Antibody Fv variants against a Rap1a immunity protein domain

The starting design is an antibody Fv modelled against a Rap1a immunity protein domain-containing protein from Rhodobacterales.

Target sequence, possibly a single domain: MTVYQLLGALGDTAERGDVGNYLRGIIRKELASETPAFCPQDGQGRVDATALRDFALAKAPATADQKDMAARAVIIGYLEREYPCR

Starting design: VH: QVQLVQSGAEVKKPGASVKVSCKASGYTFTDYYMNWVRQAPGQGLEWMGWINPKSGKTNYAQKVQGRVTMTADTSTSTAYMDLRSLRSDDTAVYYCARPAGKYSSFPDPELAVWGQGTTVTVSS VL: DIVMTQTPLSLSVTPGQPASISCKSSQSDNNLLNAGLAYWYLQKPGQPPQLLIYEVSNRASGVPDRFSGSGSGTDFTLKISRVEAEDVGIYYCMQPSQGTYTFGQGTKVEIK

Co-folded model of the target and the binder:
Amino acid sequence: MTVYQLLGALGDTAERGDVGNYLRGIIRKELASETPAFCPQDGQGRVDATALRDFALAKAPATADQKDMAARAVIIGYLEREYPCR
Amino acid sequence: QVQLVQSGAEVKKPGASVKVSCKASGYTFTDYYMNWVRQAPGQGLEWMGWINPKSGKTNYAQKVQGRVTMTADTSTSTAYMDLRSLRSDDTAVYYCARPAGKYSSFPDPELAVWGQGTTVTVSS
Amino acid sequence: DIVMTQTPLSLSVTPGQPASISCKSSQSDNNLLNAGLAYWYLQKPGQPPQLLIYEVSNRASGVPDRFSGSGSGTDFTLKISRVEAEDVGIYYCMQPSQGTYTFGQGTKVEIK
Repeated sequence: MTVYQLLGALGDTAERGDVGNYLRGIIRKELASETPAFCPQDGQGRVDATALRDFALAKAPATADQKDMAARAVIIGYLEREYPCR
Repeated sequence: QVQLVQSGAEVKKPGASVKVSCKASGYTFTDYYMNWVRQAPGQGLEWMGWINPKSGKTNYAQKVQGRVTMTADTSTSTAYMDLRSLRSDDTAVYYCARPAGKYSSFPDPELAVWGQGTTVTVSS
Repeated sequence: DIVMTQTPLSLSVTPGQPASISCKSSQSDNNLLNAGLAYWYLQKPGQPPQLLIYEVSNRASGVPDRFSGSGSGTDFTLKISRVEAEDVGIYYCMQPSQGTYTFGQGTKVEIK
């Protein structure tokens, strides 16, 4: 998934379930790693659709960059900011 | 063989407290949330809350917030649910339930393993 | 607070006929980690609940393929393609929302 596809999906309430599935996969894989990039609170992780969209737009303001940038990297960057391991 | 075995039936008067136990076996107790779900006679399921046995962190349903305390004793692999200021509408079967997967940073509502239930009757 | 509404509340089915249970949540969750999720449980007479369907459409271990789940957004459906006598009980949908788990009011399925 590119940042362009992520931004499109975040703008459509009908696609929230698919975005949710994508996020859950990333989080499960990263938290299973030896040194996870983020450390959310016990059972209370949250990803607000508007906050993620604004973060992604700040990281990739130009459409050309959005089409060439992986959504995974932006999502991990967002989670590192929101849930630092210290 | 993962198993949750609960304490026996309780009869209480209004204003009293009840403490239901749930002894876990066959798995690493501290790796999974423990949930509590109740069911009034002839009624549906009502989630009451969960506890993380490792950290002691809890999350309670709004309806029982302020009257419930969930605890865990890691030395005996036993979870407890203490409900205070009992009312007649607290009459229910109380279940402990464990998720399928180990706890993580987001909800895991796959309640795959259930205790046998504990009947609590509140009557004058 | 989120409300999970099931329809119908009671269903009487001739053996071998299909059954369908609808579940609707009162709100779309702003937390993307909860978005579009639904879970289904069956409580057979005299038993604790058992997990049937997780994450909308996945059958739990040992659940026959006559059970299927579907849905998106706030609207979810459990279908039983051919109801059997062992399927009698109360079916509950459930959704995580705001750090809590909310069950529907239940649908009693019985044989005519």

Heavy- and light-chain residues carry the prefixes H: and L:, and target residues carry none. Numbering is sequential along each chain. All structures and outcomes here are computed, and nothing is measured in a laboratory.

The heavy chain meets the target loop around Asp42, hydrogen-bonding to that residue through H:Tyr33, H:Asn52 and H:Ser55. In CDR-H3, H:Phe106 rests against helical Ile27 and Arg28. CDR-L1 pairs with the backbone at Gly45 and Val47, while L:Leu32 lies among Leu10, Arg16, Val19, Leu23 and Ala49. The best design so far is called the baseline.

Variant 1. For this binder, H:Tyr32His with H:Asp108Glu is predicted to help binding. Neither old residue touches the target steadily, nor does the new histidine. Glutamate, one methylene longer than aspartate, reaches Arg28 in a salt bridge, a plausible source of the gain. Both replacements enter the baseline.

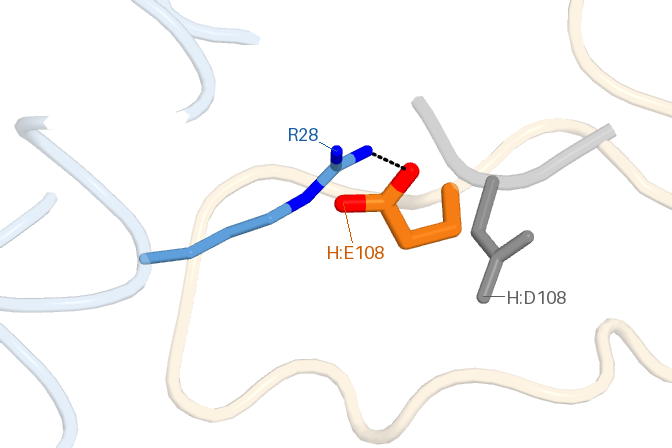
H:Asp108Glu beside Arg28, with the old side chain gray, the new one orange and target residues blue. Throughout, dashed lines are the polar contacts of just the one model drawn; the discussion ignores those that don't recur across predictions.

Variant 2. If L:Asn34Gln and L:Leu37Trp were made, predicted binding would be severely compromised. In CDR-L1, the asparagine hydrogen-bonds to Gln44, whereas glutamine only grazes Arg24. Tryptophan lies against Arg24 as leucine does, so its bulk brings no new partner. The baseline stays.

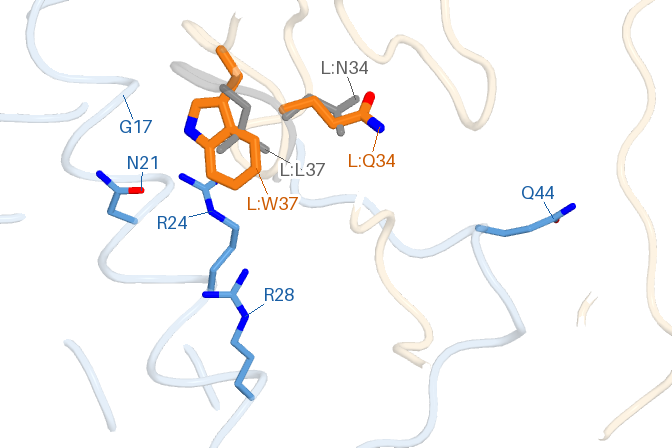
L:Leu37Trp and L:Asn34Gln with Asn21, Arg24, Arg28 and Gln44.

Variant 3. The pairing of L:Asn30Phe and L:Glu55Ala seems to hurt predicted binding greatly. It removes the side chains that hydrogen-bond to Arg16 and, from CDR-L2, form a salt bridge with Arg28. Losing polar partners for these arginines may be the cause, but the variant has no reliable placement from which to read contacts. It is set aside.

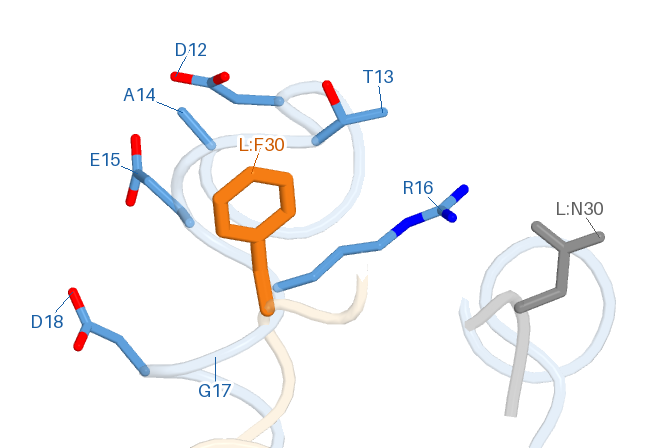
L:Asn30Phe near Glu15, Arg16 and Gly17, with the variant overlaid on the baseline pose.

Variant 4. H:Pro107Ile with H:Pro109Tyr is predicted to help binding. Position 107 trades contact with Gln44 for packing along Arg24, Ile27 and Arg28, and the tyrosine takes over Gln44, where its proline had no steady partner. H:Phe106 gains a backbone hydrogen bond with Gly45. Removing the prolines may let CDR-H3 fit both helix and loop. This becomes the baseline.

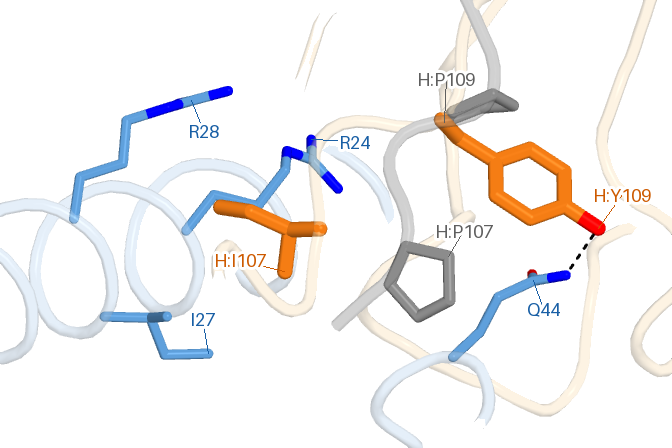
H:Pro107Ile and H:Pro109Tyr with Arg24, Ile27, Arg28 and Gln44, the old binder overlaid on the new pose.

Variant 5. With H:Phe106Asn and H:Ile107Gly, modelled binding would be compromised. The phenylalanine now sits among Ile27, Phe38, Pro40, Gly45, Leu79 and Tyr83, and the isoleucine covers the adjoining helix. Asparagine and glycine only brush the target, probably leaving this largely nonpolar surface unfilled. The baseline stays.

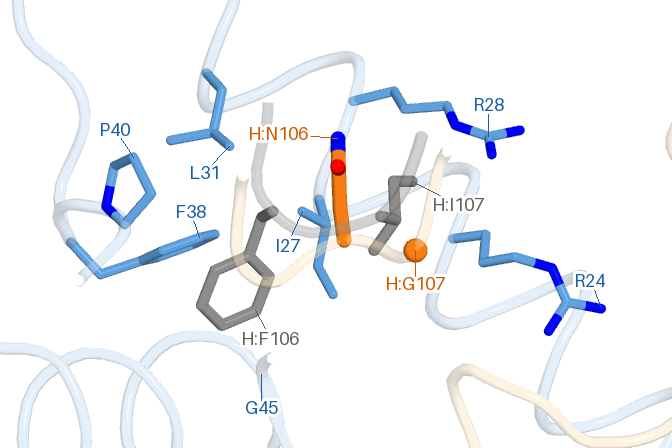
H:Phe106Asn and H:Ile107Gly with Arg24, Ile27, Arg28, Phe38 and Pro40.

Variant 6. Together, L:Asn30Tyr, L:Asn31Glu and L:Glu55Lys seem to hurt predicted binding badly. Tyrosine loses the hydrogen bond to Arg16. Glutamate still lies against Arg46 but drops the bonds to the Gly45 and Val47 backbone, lacking asparagine's amide donor. Lysine puts a positive charge by Arg28 in place of a salt bridge. Any of these could contribute, and none is kept.

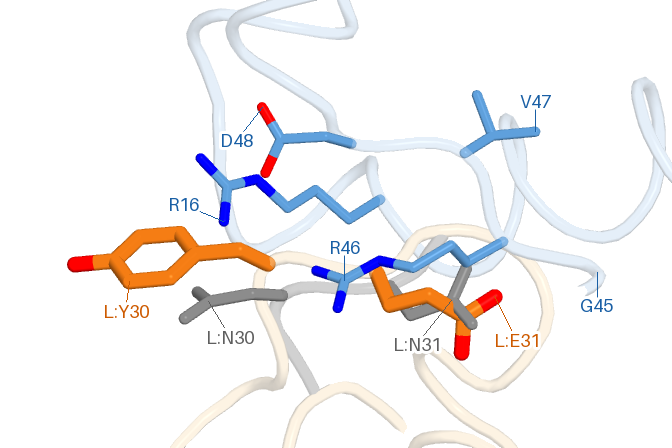
L:Asn31Glu and L:Asn30Tyr with Arg16, Gly45, Arg46 and Val47.

Variant 7. For this binder, H:Tyr33Asp, H:Tyr109Arg and L:Ala35Gly are predicted to help binding. Aspartate gives up a hydrogen bond to the Gly43 backbone, glycine gives up contact with Arg16, and arginine rests on Gln44 as tyrosine does. These changes do not explain the gain. It may be indirect, since H:Tyr103 now packs against Leu31 and Pro40 and hydrogen-bonds to the Leu31 backbone. All three replacements join the baseline.

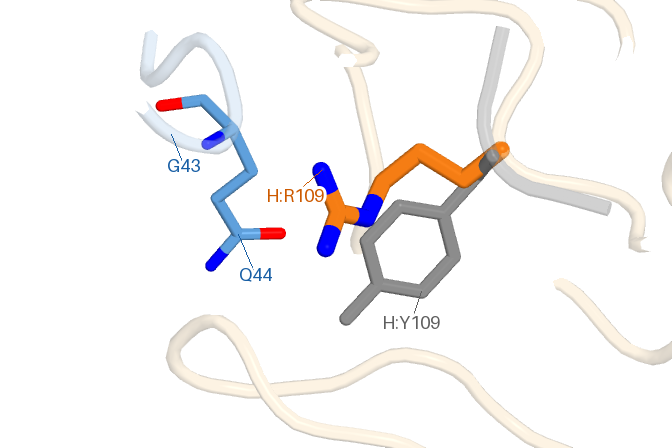
H:Tyr109Arg beside Gly43 and Gln44.

Variant 8. If H:Phe106Ser and L:Gly99Asn were made, predicted binding would fall sharply. Serine holds on to Gly45 but leaves Ile27, Phe38, Pro40 and Tyr83. Position 99, in CDR-L3, only skims Gln44 either way, so the missing ring is the likelier cause. The baseline stays.

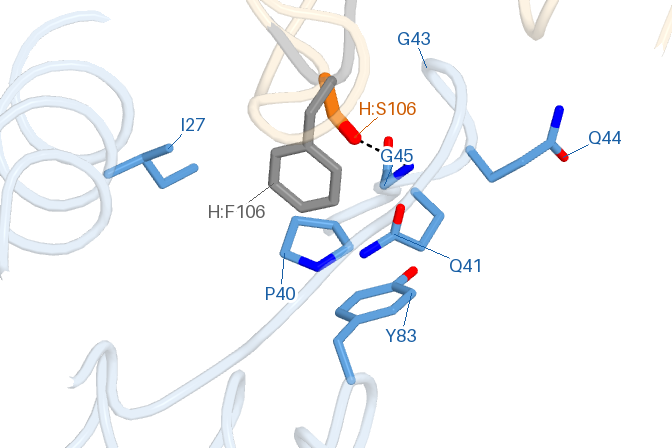
H:Phe106Ser with Ile27, Pro40, Gly45 and Tyr83.

Variant 9. L:Leu32Ile with L:Gly99Ile seems very harmful to modelled binding. Isoleucine at 32 keeps Leu23 and Ala49 but loses Leu10, Val19 and the backbone bond to Arg24. Branching nearer the backbone may suit this pocket poorly. Position 99 still scarcely meets Gln44, and H:Tyr103 leaves Leu31 and Pro40. Neither replacement is kept.

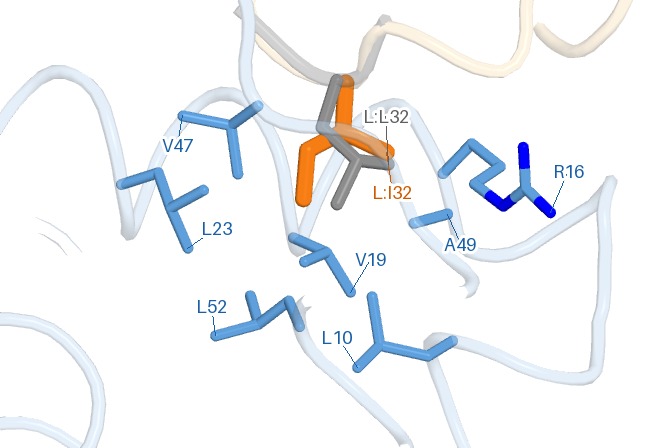
L:Leu32Ile with Leu10, Val19, Leu23 and Ala49.

Variant 10. H:Arg109Pro with L:Gly35Pro is predicted to hinder binding greatly. Position 109 loses Gln44, and the proline at 35 only grazes Arg16 and Arg24, where glycine has no steady contact. H:Ser104 also lets go of Asp42 and Gly43, suggesting that proline's rigidity disturbs neighbouring residues. The baseline stays.

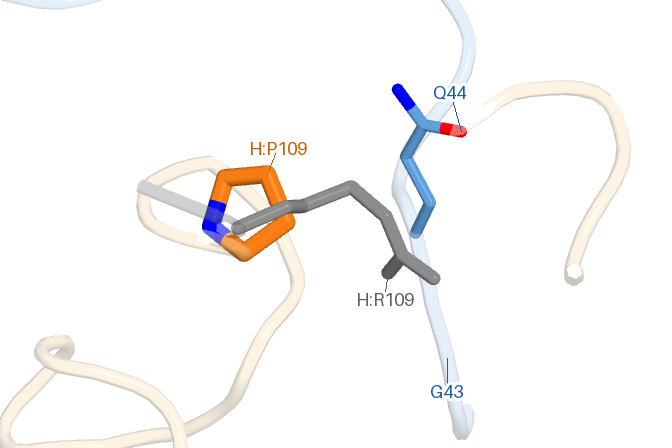
H:Arg109Pro beside Gly43 and Gln44.

Variant 11. If H:Asn52Lys and L:Gly99Leu were made, predicted binding would be compromised. In CDR-H2, lysine still touches Asp42 but loses the asparagine's hydrogen bond, and H:Ser55 loses its own. Leucine gains contact with Gly43 as H:Trp50 loses it. A new salt bridge from H:Lys57 to Asp42 apparently does not compensate. The variant is dropped.

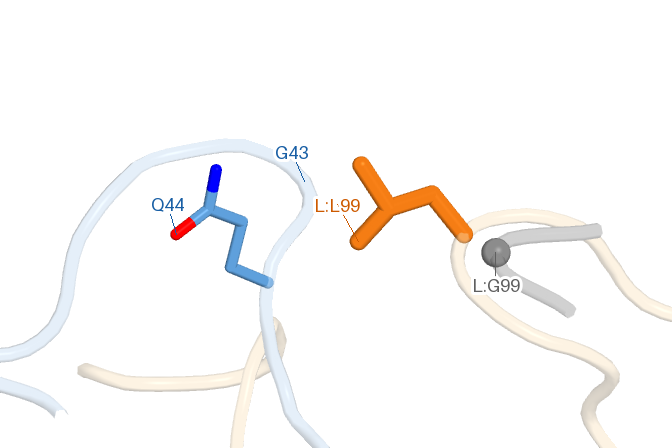
L:Gly99Leu beside Gly43 and Gln44.

Variant 12. H:Ser105Arg with H:Phe106Tyr seems to hurt predicted binding. Arginine forms a salt bridge with Asp42, where serine merely skims the loop. Tyrosine keeps Pro40 and Tyr83 and bonds to the Gln41 backbone, but loses Ile27, Phe38 and the backbone pairing with Gly45. Its hydroxyl may draw the ring off the nonpolar surface. The baseline stays.

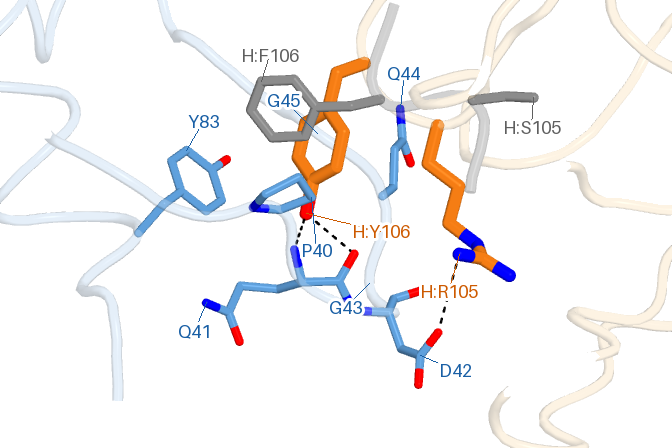
H:Phe106Tyr and H:Ser105Arg with Pro40, Gln41, Asp42 and Tyr83.

Variant 13. For this binder, H:Arg109Leu, L:Leu33Phe and L:Gln98Lys are predicted to hinder binding greatly. Position 109 keeps Gln44, position 98 gains a backbone bond to it, and phenylalanine retains leucine's contacts except Leu23. These modest changes hardly explain the drop. Elsewhere, H:Asp33 comes close to the like-charged Asp42, and H:Ser104 loses its hold on that loop. Nothing carries forward.

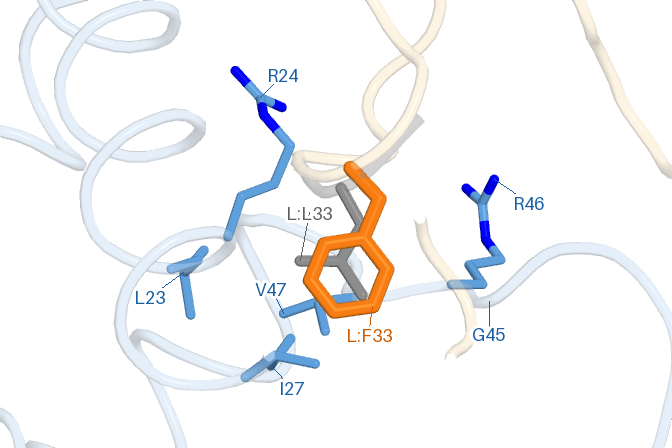
L:Leu33Phe with Leu23, Arg24, Ile27 and Val47.

Variant 14. With L:Asn30Asp and L:Leu37Lys, modelled binding would be severely compromised. Asparagine hydrogen-bonds to both Arg16 and Asp48. Aspartate gains a salt bridge with Arg16 and bonds to Thr50, but sets its charge beside Asp48. Lysine, like leucine, lies against Arg24 and adds a bond to Asn21, but brings positive charges together. Repulsion may outweigh the new bonds. The baseline stays.

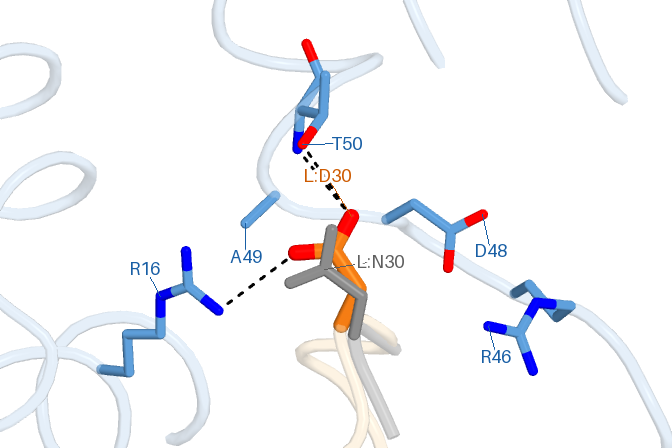
L:Asn30Asp with Arg16, Asp48, Ala49 and Thr50.

Variant 15. H:Phe106Arg with L:Asn30Lys seems to hurt predicted binding badly. Arginine lies along the loop from Pro40 to Gly45, abandoning Ile27, Phe38 and Tyr83. Lysine keeps only the backbone pairing with Ala49, losing Arg16 and Asp48. Both sites appear poorly served by a long, charged side chain. Neither replacement is kept.

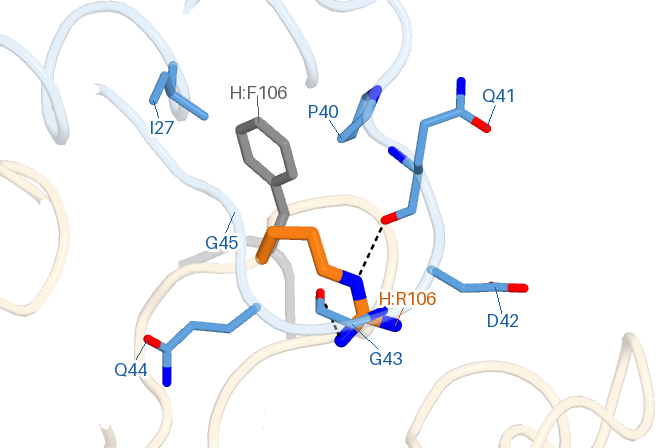
H:Phe106Arg with Ile27, Pro40, Gln41, Gly43 and Gly45.

Variant 16. H:Ile107Tyr with L:Leu33Met is predicted to hinder binding greatly. Tyrosine keeps Arg24 and Ile27 and adds Arg28, while methionine stays on the helix but loses Gly45 and Arg46. H:Phe106 also loses Phe38, so the new shapes may unsettle the packing between helix and loop. The baseline stays.

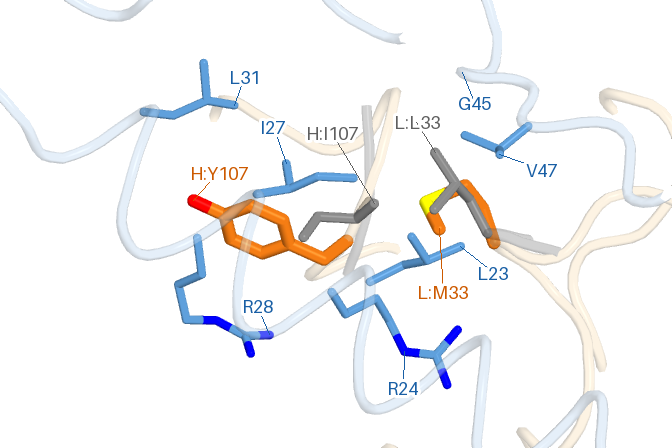
L:Leu33Met and H:Ile107Tyr with Leu23, Arg24, Ile27, Arg28 and Gly45.

Variant 17. If H:Tyr103Ile and H:Phe106Gln were made, predicted binding would be much weaker. Isoleucine leaves Leu31 and Pro40 for Asp42 and Gly43. Glutamine hydrogen-bonds to the loop backbone but loses Ile27, Phe38 and Tyr83. Those bonds seem a poor substitute for aromatic packing. The baseline stays.

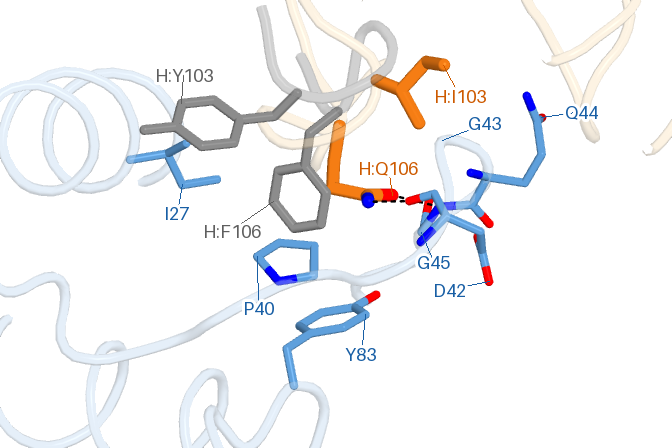
H:Phe106Gln and H:Tyr103Ile with Ile27, Pro40, Asp42, Gly43 and Tyr83.

The best design is variant 7, which carries H:Tyr32His, H:Tyr33Asp, H:Pro107Ile, H:Asp108Glu, H:Pro109Arg and L:Ala35Gly. It is predicted to bind far better than the starting design, with a confidently modelled interface.

Final design: VH: QVQLVQSGAEVKKPGASVKVSCKASGYTFTDHDMNWVRQAPGQGLEWMGWINPKSGKTNYAQKVQGRVTMTADTSTSTAYMDLRSLRSDDTAVYYCARPAGKYSSFIERELAVWGQGTTVTVSS VL: DIVMTQTPLSLSVTPGQPASISCKSSQSDNNLLNGGLAYWYLQKPGQPPQLLIYEVSNRASGVPDRFSGSGSGTDFTLKISRVEAEDVGIYYCMQPSQGTYTFGQGTKVEIK

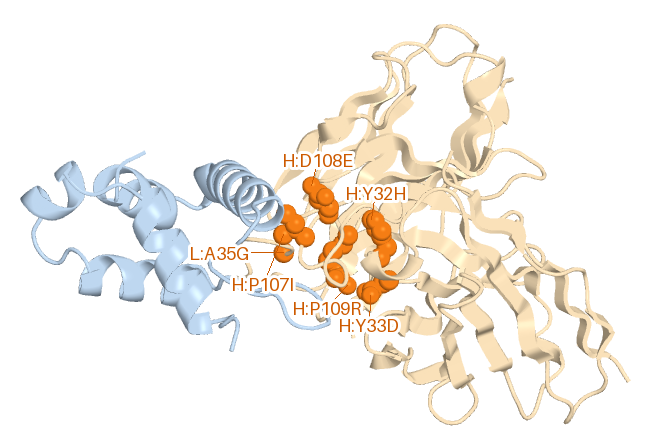
The final complex, with the target pale blue, the binder pale orange and side chains differing from the start as orange spheres.

Because replacements always come in groups, the preference at any one position is an inference. The predictions favor well-fitted nonpolar side chains between the target's helices and its Asp42 loop: phenylalanine at H:106 against Ile27, Phe38, Pro40 and Tyr83, tyrosine at H:103 on Leu31, and isoleucine at H:107 on Arg24 and Ile27. In CDR-L1 they favor leucine at L:32, reaching Leu10 and Val19, and at L:33, spanning helix and loop.

Around this core, they favor asparagines at L:30 for Arg16 and Asp48, and at L:31 and L:34 for the loop backbone. Asp42 is best served by the neutral hydrogen-bonding pair H:Asn52 and H:Ser55. Glutamates at H:108 and L:55 suit Arg28 and Arg24, which are their respective partners in the final model.

The predictions disfavor polar replacements for H:Phe106, even tyrosine, as well as changes of shape at the CDR-L1 leucines, prolines at H:107 and H:109, and like charges beside Arg24, Arg28 or Asp48. A new salt bridge or hydrogen bond is not expected to help reliably when it displaces the packing and bonds already there.